Single-residue edits to an antibody Fv against a Desulfovibrio thermonuclease family protein

The target was a thermonuclease family protein from Desulfovibrio, possibly a single domain of it.

Target sequence: MQVRGLRDGVTRSVRVYGVDCPELRQPFGPEARAVTETLLRGRVVQVIPTASRRSYRREVAGVVLLDDMIVLQDALVSAGLAWVDNRFCRLAVCDLWRQHQADARMARRGLWAAENPVPPWQWRKMRRHARAGTREPAATGEAPQKRKMNR

Starting Fv, numbered sequentially along each chain (H: marks heavy-chain and L: light-chain residues, and target residues have no prefix): VH: EVQLVESGGGLVQPGGSLRLSCVASGFTVIRSTMNWVRQAPGKGLEWLSYISLQDGYTYYADSVKGRFTISRDNAKNSMYLQMNSLRAEDTAVYYCVRYVVYRDRSGNLIFSYSWGQGTLVTVSS VL: DIVMTQSPLSLPVTPGEPASISCRSSQSLLLFFYNYLDWYLQKPGQSPQLLIYLASNRASGVPDRFSGSGSGTDFTLKISRVEAEDVGVYYCMQSYEGRTFGQGTRLEIK

Predicted structure:
Amino acid sequence: MQVRGLRDGVTRSVRVYGVDCPELRQPFGPEARAVTETLLRGRVVQVIPTASRRSYRREVAGVVLLDDMIVLQDALVSAGLAWVDNRFCRLAVCDLWRQHQADARMARRGLWAAENPVPPWQWRKMRRHARAGTREPAATGEAPQKRKMNR
Amino acid sequence: EVQLVESGGGLVQPGGSLRLSCVASGFTVIRSTMNWVRQAPGKGLEWLSYISLQDGYTYYADSVKGRFTISRDNAKNSMYLQMNSLRAEDTAVYYCVRYVVYRDRSGNLIFSYSWGQGTLVTVSS
Amino acid sequence: DIVMTQSPLSLPVTPGEPASISCRSSQSLLLFFYNYLDWYLQKPGQSPQLLIYLASNRASGVPDRFSGSGSGTDFTLKISRVEAEDVGVYYCMQSYEGRTFGQGTRLEIK
């Protein structure tokens, strides 16, 4: 995600803290991207840098606030368009996002409508081994226990 | 009614091990963040560990990391704390704590905590 | 690590009089609209109980003589009229990242 500073006009690369969206070629990937773009359009974006880990990547992770009202992570997770990434989501607000993820799963919203949704980190691994556009494996419905910070 | 009952405390020698249990009723442990908090005699409170709702992500304070392990058994609606390599400074009352956060109908953020009665662990020769 | 500092550590109070406890954090606890600071009371022989969450919200069943205020790094718990049942140790706790308690403030009746 890239944002432009209102005061200096400089475009900055920001990783959306604590959540992982489906890849563009993954089921619900286009929907997640479209919703994100719609939420960002015409709104004032404030990025709160987290004090969380700078992993192997140089990206600065942030909590994204839109119009001082909407937390992007919360909107995506609640709609079933993102997974909480437990390896990196350590702020107290993550507990709310985990609750909303559980609610979205119970209500079968978005990606949770699928019987065995494939997490983005597993999808990226499968795509690297891609053979003739093979479908994802028939998963047991288990949620991922960890994710890479990767879009 | 939400209830949390700790058990498994007792006297143990330094270097020993002990397993604490927390049996929950009135809610399911998989749907809450479950925590261990301790209080040494005459001292303040220390938040030790938690296991997150649903996905079961675990956190440990530096004072216990590598020695203590939090876990849960959803079928028994229970949470556990395995304590290894115990030291005298681990002597404390250990509390099981349920944590939930939600929004009410007006959109206000609500925190709710439920505490057990505690179980005493004494590490002494 | 976020360090929480309470003042005073001991607070003798005459019944019916107000009491005030200060809590300071080593970094801001404000994220968007919320200050991630909670207050607990531990009465003698009991488990801790939540009084105030998110700096200013009274937990269910907590009398309105208890109030919380503050933002960022500086927070205050006030009791408008201390009653005998208010005796115990008061802790602030940050919940911004992980959880860290202050040292505690022992409230006693003179």
């Amino acid at each position: 995600m890239q944002v432009r500073g209102l005061r200096d006009g400089v475009t900055r690369s920001v990783r959306v803290y604590g959540v992982d969206c489906p890849e563009l070629r993954q089921p619900f990937g286009p929907e997640a991207r479209a919703v994100t773009e719609t939420l960002l359009r015409g709104r004032v974006v404030q990025v709160i840098p987290t004090a969380s880990r700078r992993s192997y990547r140089r990206e600065v992770a942030g909590v994204v606030l839109l119009d001082d009202m909407i937390v992007l992570q919360d909107a995506l997770v609640s709609a079933g368009l993102a997974w909480v990434d437990n390896r990196f989501c350590r702020l107290a607000v993550c507990d709310l996002w985990r609750q909303h993820q559980a609610d979205a799963r119970m209500a079968r919203r978005g990606l949770w409508a699928a019987e065995n949704p494939v997490p983005p980190w597993q999808w990226r691994k499968m795509r690297r081994h891609a053979r003739a556009g093979t479908r994802e494996p028939a998963a047991t419905g288990e949620a991922p226990q960890k994710r890479k910070m990767n879009r | 009614e939400v209830q949390l009952v700790e058990s498994g405390g007792g006297l143990v020698q330094p270097g020993g091990s002990l397993r604490l249990s927390c049996v929950a009723s009135g809610f399911t442990v998989i749907r809450s963040t479950m925590n261990w908090v301790r209080q040494a005699p005459g001292k303040g409170l220390e938040w030790l560990s938690y296991i997150s709702l649903q996905d079961g992500y675990t956190y440990y304070a530096d004072s216990v990391k590598g020695r203590f392990t939090i876990s849960r058994d959803n079928a028994k609606n229970s949470m556990y704390l395995q304590m290894n390599s115990l030291r005298a400074e681990d002597t404390a009352v250990y509390y099981c704590v349920r944590y939930v956060v939600y929004r009410d109908r007006s959109g206000n953020l609500i925190f709710s905590y439920s505490w057990g009665q505690g179980t005493l662990v004494t590490v002494s020769s | 690590d976020i360090v929480m500092t309470q003042s005073p550590l001991s607070l003798p109070v005459t019944p019916g009089e107000p009491a005030s406890i200060s809590c300071r954090s080593s970094q801001s606890l404000l994220l968007f609209f919320y200050n991630y600071l909670d207050w607990y009371l531990q009465k003698p022989g009991q488990s801790p109980q939540l009084l105030i969450y998110l700096a200013s919200n009274r937990a269910s069943g907590v009398p309105d003589r208890f109030s919380g205020s503050g933002s960022g790094t500086d927070f205050t718990l006030k009791i408008s009229r201390v009653e005998a049942e208010d005796v115990g140790v008061y802790y602030c706790m940050q919940s911004y990242e992980g959880r860290t308690f202050g040292q505690g403030t022992r409230l006693e009746i003179k």

All structures and changes in binding were computational predictions, and none was checked by experiment.

The first variant, L:E97D in CDR-L3, ranked worse than the starting design. L:Glu97 had rested against Leu91 in a target loop, whereas aspartate only grazed Arg90, and a new contact between H:Gln54 and Ala102 did not compensate. The charge was unchanged, so the shorter reach was the likely cause. The starting design remained the running best.

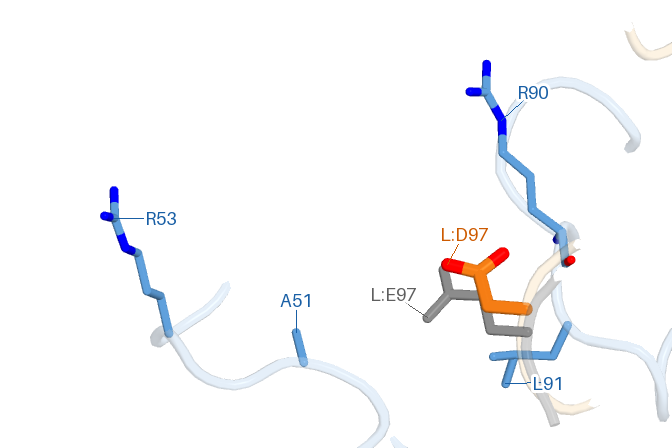
L:E97D near target Arg90 and Leu91, with the old side chain in gray, the new one in orange and target residues in blue. Throughout, dashed lines are the polar contacts of just the one model drawn; some don't hold up in repeat predictions, and the text doesn't count them.

With H:L53N in CDR-H2, the design ranked far worse, and the edit was dropped. H:Leu53 had packed against Arg98 and Gln99 on a target helix. Asparagine made only glancing contact with these and Asp95, and H:Asp55 lost its hydrogen bond to Gln101. Arginine and glutamine have nonpolar stems beneath their polar tips, which leucine probably covered better than a small amide could.

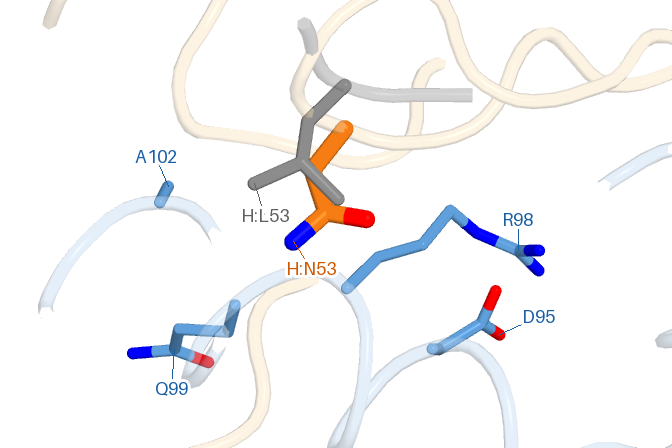
H:L53N beside target Asp95, Arg98, Gln99 and Ala102.

H:F111R in CDR-H3 ranked better and became the running best. Neither side chain touched the target steadily, so direct contacts did not explain the gain. Elsewhere, H:Arg31 formed a salt bridge with Asp103 and H:Gln54 met Ala102, while L:Leu31 lost its packing on Ile48 and L:Phe33 loosened from Asp68. The effect may have come through loop shape or overall charge.

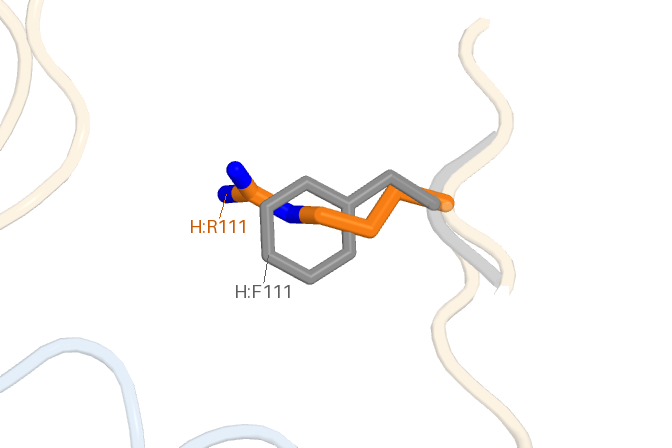
H:F111R, with no target residue close enough to be drawn.

The CDR-L1 variant L:F33Y ranked about level with the running best and was not kept. Both rings merely brushed Asp68, so the added hydroxyl apparently had little to offer. H:Tyr99 gained a hydrogen bond to Asp95, H:Gln54 shifted from Ala102 to Arg105, and the H:Arg31 salt bridge disappeared, all with no net effect.

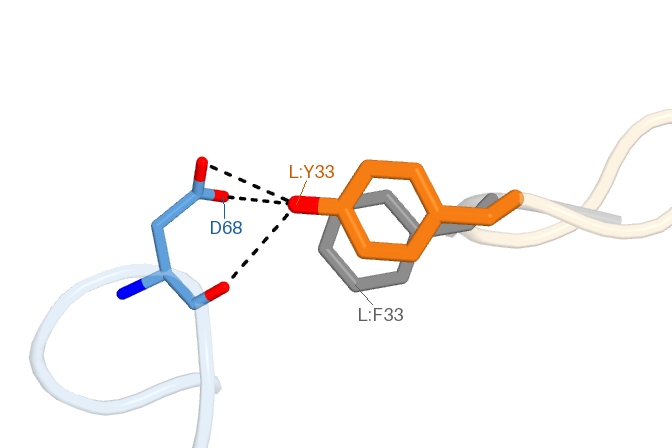
L:F33Y next to target Asp68.

H:L53Y ranked worse, leaving leucine in place. Tyrosine kept the contact with Gln99, reached Ala102 and hydrogen-bonded to Asp103, but gave up Arg98. Its neighbors rearranged: H:Gln54 met Met106, H:Asp55 met Ala102 and H:Tyr57 met Arg98. However, H:Asp55 lost its hydrogen bond to Asn86, H:Val101 came off Asp95, and the H:Arg31 salt bridge was lost. The bulky ring seemed to have displaced a better-fitting arrangement along the helix.

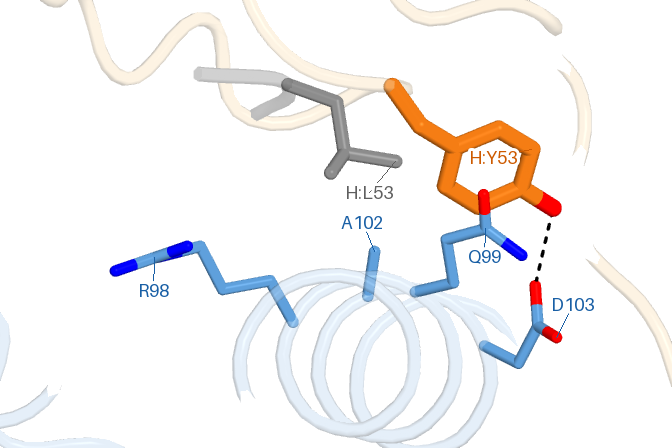
H:L53Y among target Arg98, Gln99, Ala102 and Asp103.

L:E97Q left the ranking essentially unchanged and was not adopted. In the running best, L:Glu97 lay against Arg90 and Leu91 and formed a salt bridge with Arg90. Glutamine preserved the packing without the salt bridge. Together with the aspartate variant, this suggested that length mattered more than charge here.

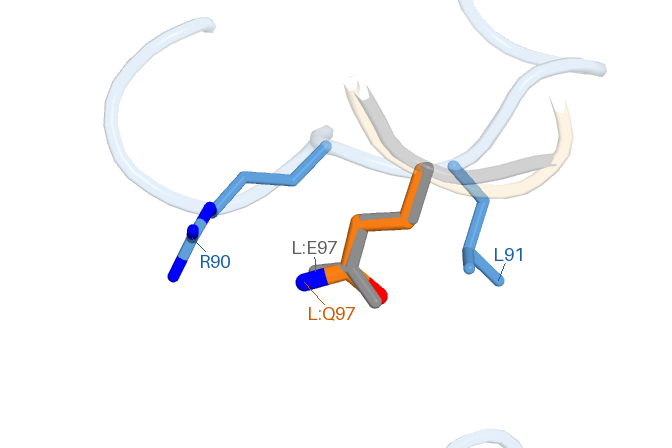
L:E97Q against target Arg90 and Leu91.

The CDR-H3 edit H:V101L ranked far worse and was discarded. Leucine packed on Asp95 and Leu96 just as valine had. The only contact lost was the H:Arg31 salt bridge, which had also vanished without penalty in L:F33Y, so the contacts did not account for the drop. The compact, beta-branched valine may have suited the available space or the loop backbone better.

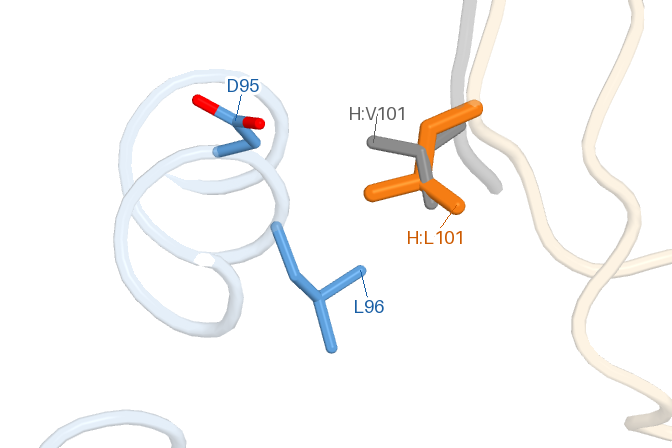
H:V101L facing target Asp95 and Leu96.

H:R103Y, also in CDR-H3, ranked worse and was set aside. H:Arg103 had only skimmed Leu96, while tyrosine packed on both Leu96 and His100, and the H:Arg31 salt bridge was again absent. The extra packing thus brought no predicted gain in binding. Arginine's charge or flexibility may have been useful, although the contacts left the cause open.

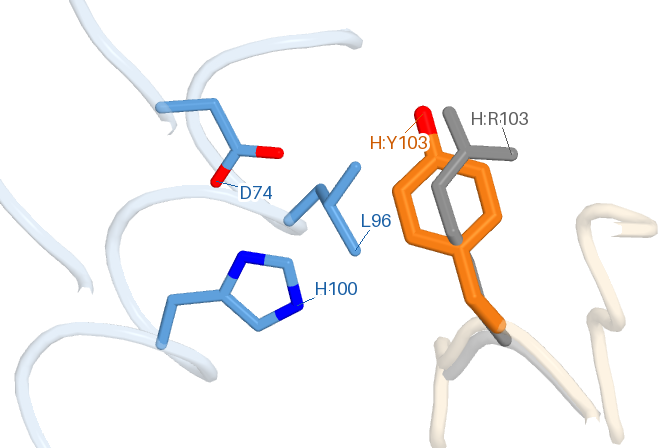
H:R103Y near target Asp74, Leu96 and His100.

For L:F33W, the ranking was much the same as for the running best, which was retained. Phenylalanine had brushed Asp68, and the larger indole added only a faint contact with Leu65, while H:Arg31 lost its salt bridge. The position appeared to be a peripheral one that tolerated any of the aromatic rings tried.

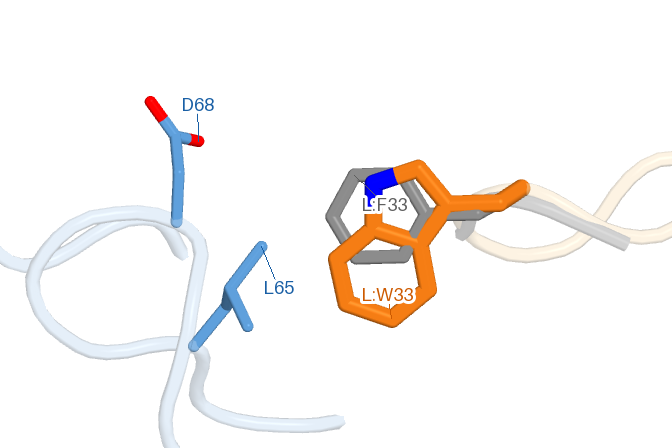
L:F33W beside target Leu65 and Asp68.

H:V101G ranked far worse and was not carried forward. Valine had sat on Asp95 and Leu96, but with glycine the complex could not be modelled reliably, so no new contacts could be assigned. Removing the side chain presumably sacrificed packing and loosened the loop. The poor showing of both a larger and a smaller residue pointed to a close fit for valine.

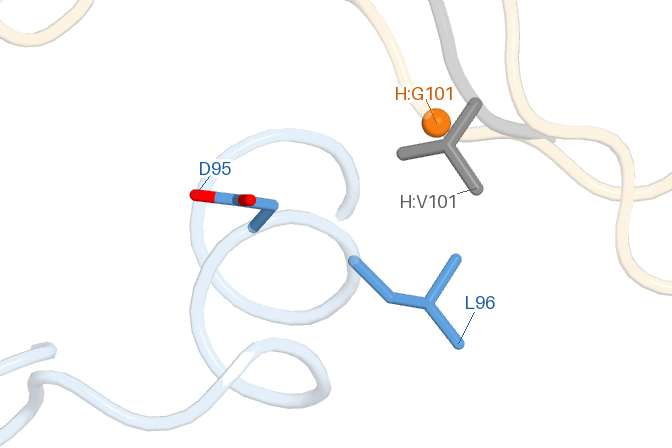
H:V101G with target Asp95 and Leu96.

H:L53N, repeated on the running best that now carried H:F111R, again ranked far worse and was dropped. In place of leucine's packing on Arg98 and Gln99, the prediction gave no dependable binding geometry. The same result in both backgrounds supported the need for a nonpolar side chain here.

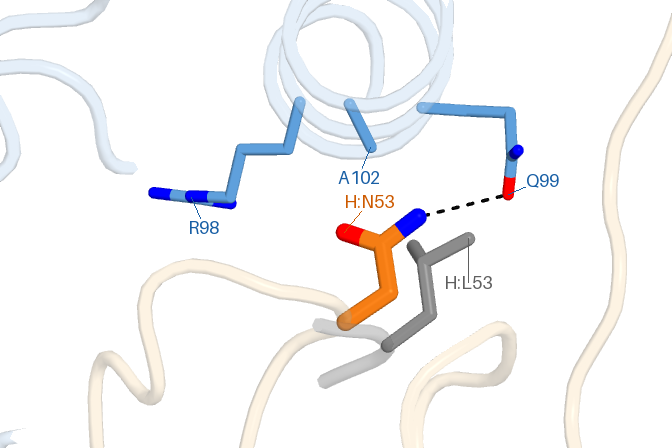
H:L53N near target Arg98, Gln99 and Ala102.

L:F32P in CDR-L1 ranked better and was taken as the new running best. L:Phe32 had covered a hydrophobic patch formed by the strand residues Ile48, Val63, Leu65 and Val71 and the helix residue Val93. Proline touched this patch only lightly, but L:Leu31 now packed on Ile48 and Val63, and L:Phe33 on Leu65. The H:Arg31 salt bridge and the packing of L:Glu97 on Arg90 were lost. Proline restricts the backbone, and it may have held the loop in a shape that let its neighbors take over the patch.

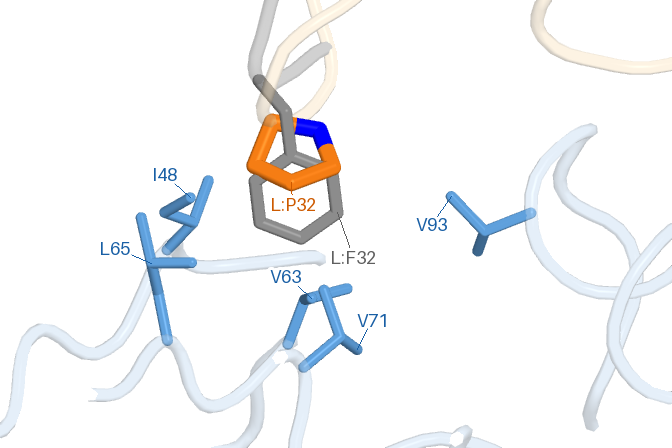
L:F32P over target Ile48, Val63, Leu65, Val71 and Val93.

Next to it, L:L31W ranked worse, so leucine stayed. Tryptophan kept all of leucine's partners, namely Ile48, Val63, Leu91 and Val93, and added Thr50. No lost contact explained the decline, but the large, rigid ring may have fitted this aliphatic surface less comfortably.

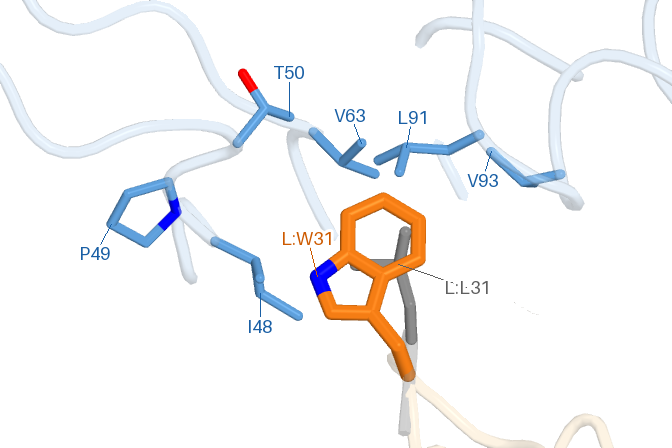
L:L31W among target Ile48, Thr50, Val63, Leu91 and Val93.

H:Y99F in CDR-H3 ranked better and became the running best. Phenylalanine packed on Asp95 as tyrosine had, and H:Arg111, introduced earlier, now formed a salt bridge with Asp95. Removing the hydroxyl plausibly gave the arginine access to the carboxylate, or spared a polar group from burial.

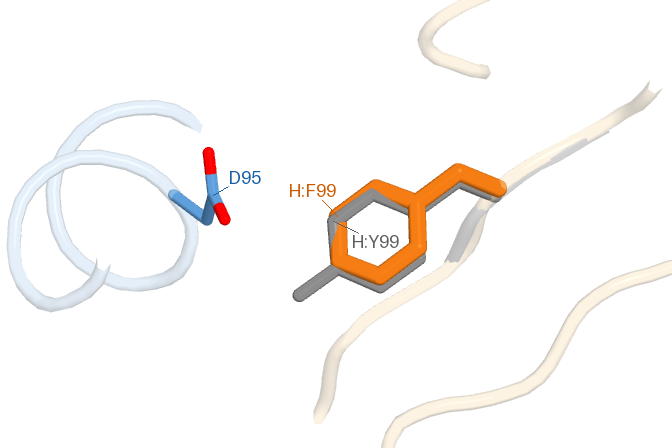
H:Y99F against target Asp95.

The best design overall was H:Y99F + H:F111R + L:F32P. It ranked far better than the starting design, and its interface was predicted with confidence.

Final sequences: VH: EVQLVESGGGLVQPGGSLRLSCVASGFTVIRSTMNWVRQAPGKGLEWLSYISLQDGYTYYADSVKGRFTISRDNAKNSMYLQMNSLRAEDTAVYYCVRFVVYRDRSGNLIRSYSWGQGTLVTVSS VL: DIVMTQSPLSLPVTPGEPASISCRSSQSLLLPFYNYLDWYLQKPGQSPQLLIYLASNRASGVPDRFSGSGSGTDFTLKISRVEAEDVGVYYCMQSYEGRTFGQGTRLEIK

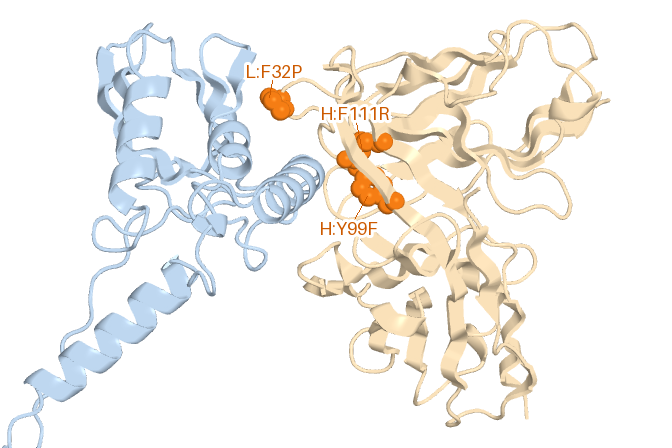
The whole final complex, with the target in pale blue, the binder in pale orange and side chains that differ from the start as orange spheres.

Along the target helix, the predictions favored closely fitted nonpolar side chains: leucine at H:53 on Arg98 and Gln99, valine at H:101 on Asp95 and Leu96, and phenylalanine at H:99 on Asp95. They also favored positive charge around Asp95, supplied by H:Arg111 and L:Arg99. Several positions that were never varied completed this region. H:Asp55 bonded to Asn86, Gln101 and Arg105, H:Leu109 covered Leu96, and L:Tyr96 packed on Leu91 and made a backbone hydrogen bond with Ala92.

At the hydrophobic patch around Ile48, the predictions favored leucine at L:31 followed by proline at L:32. The aromatic rings tried at L:33 were interchangeable before the proline was introduced, and L:97 preferred the reach of glutamate or glutamine toward Leu91. The edits to avoid most were asparagine at H:53 and leucine or glycine at H:101, followed by aspartate at L:97 and large aromatics at H:53, H:103 and L:31, which added contacts yet weakened predicted binding.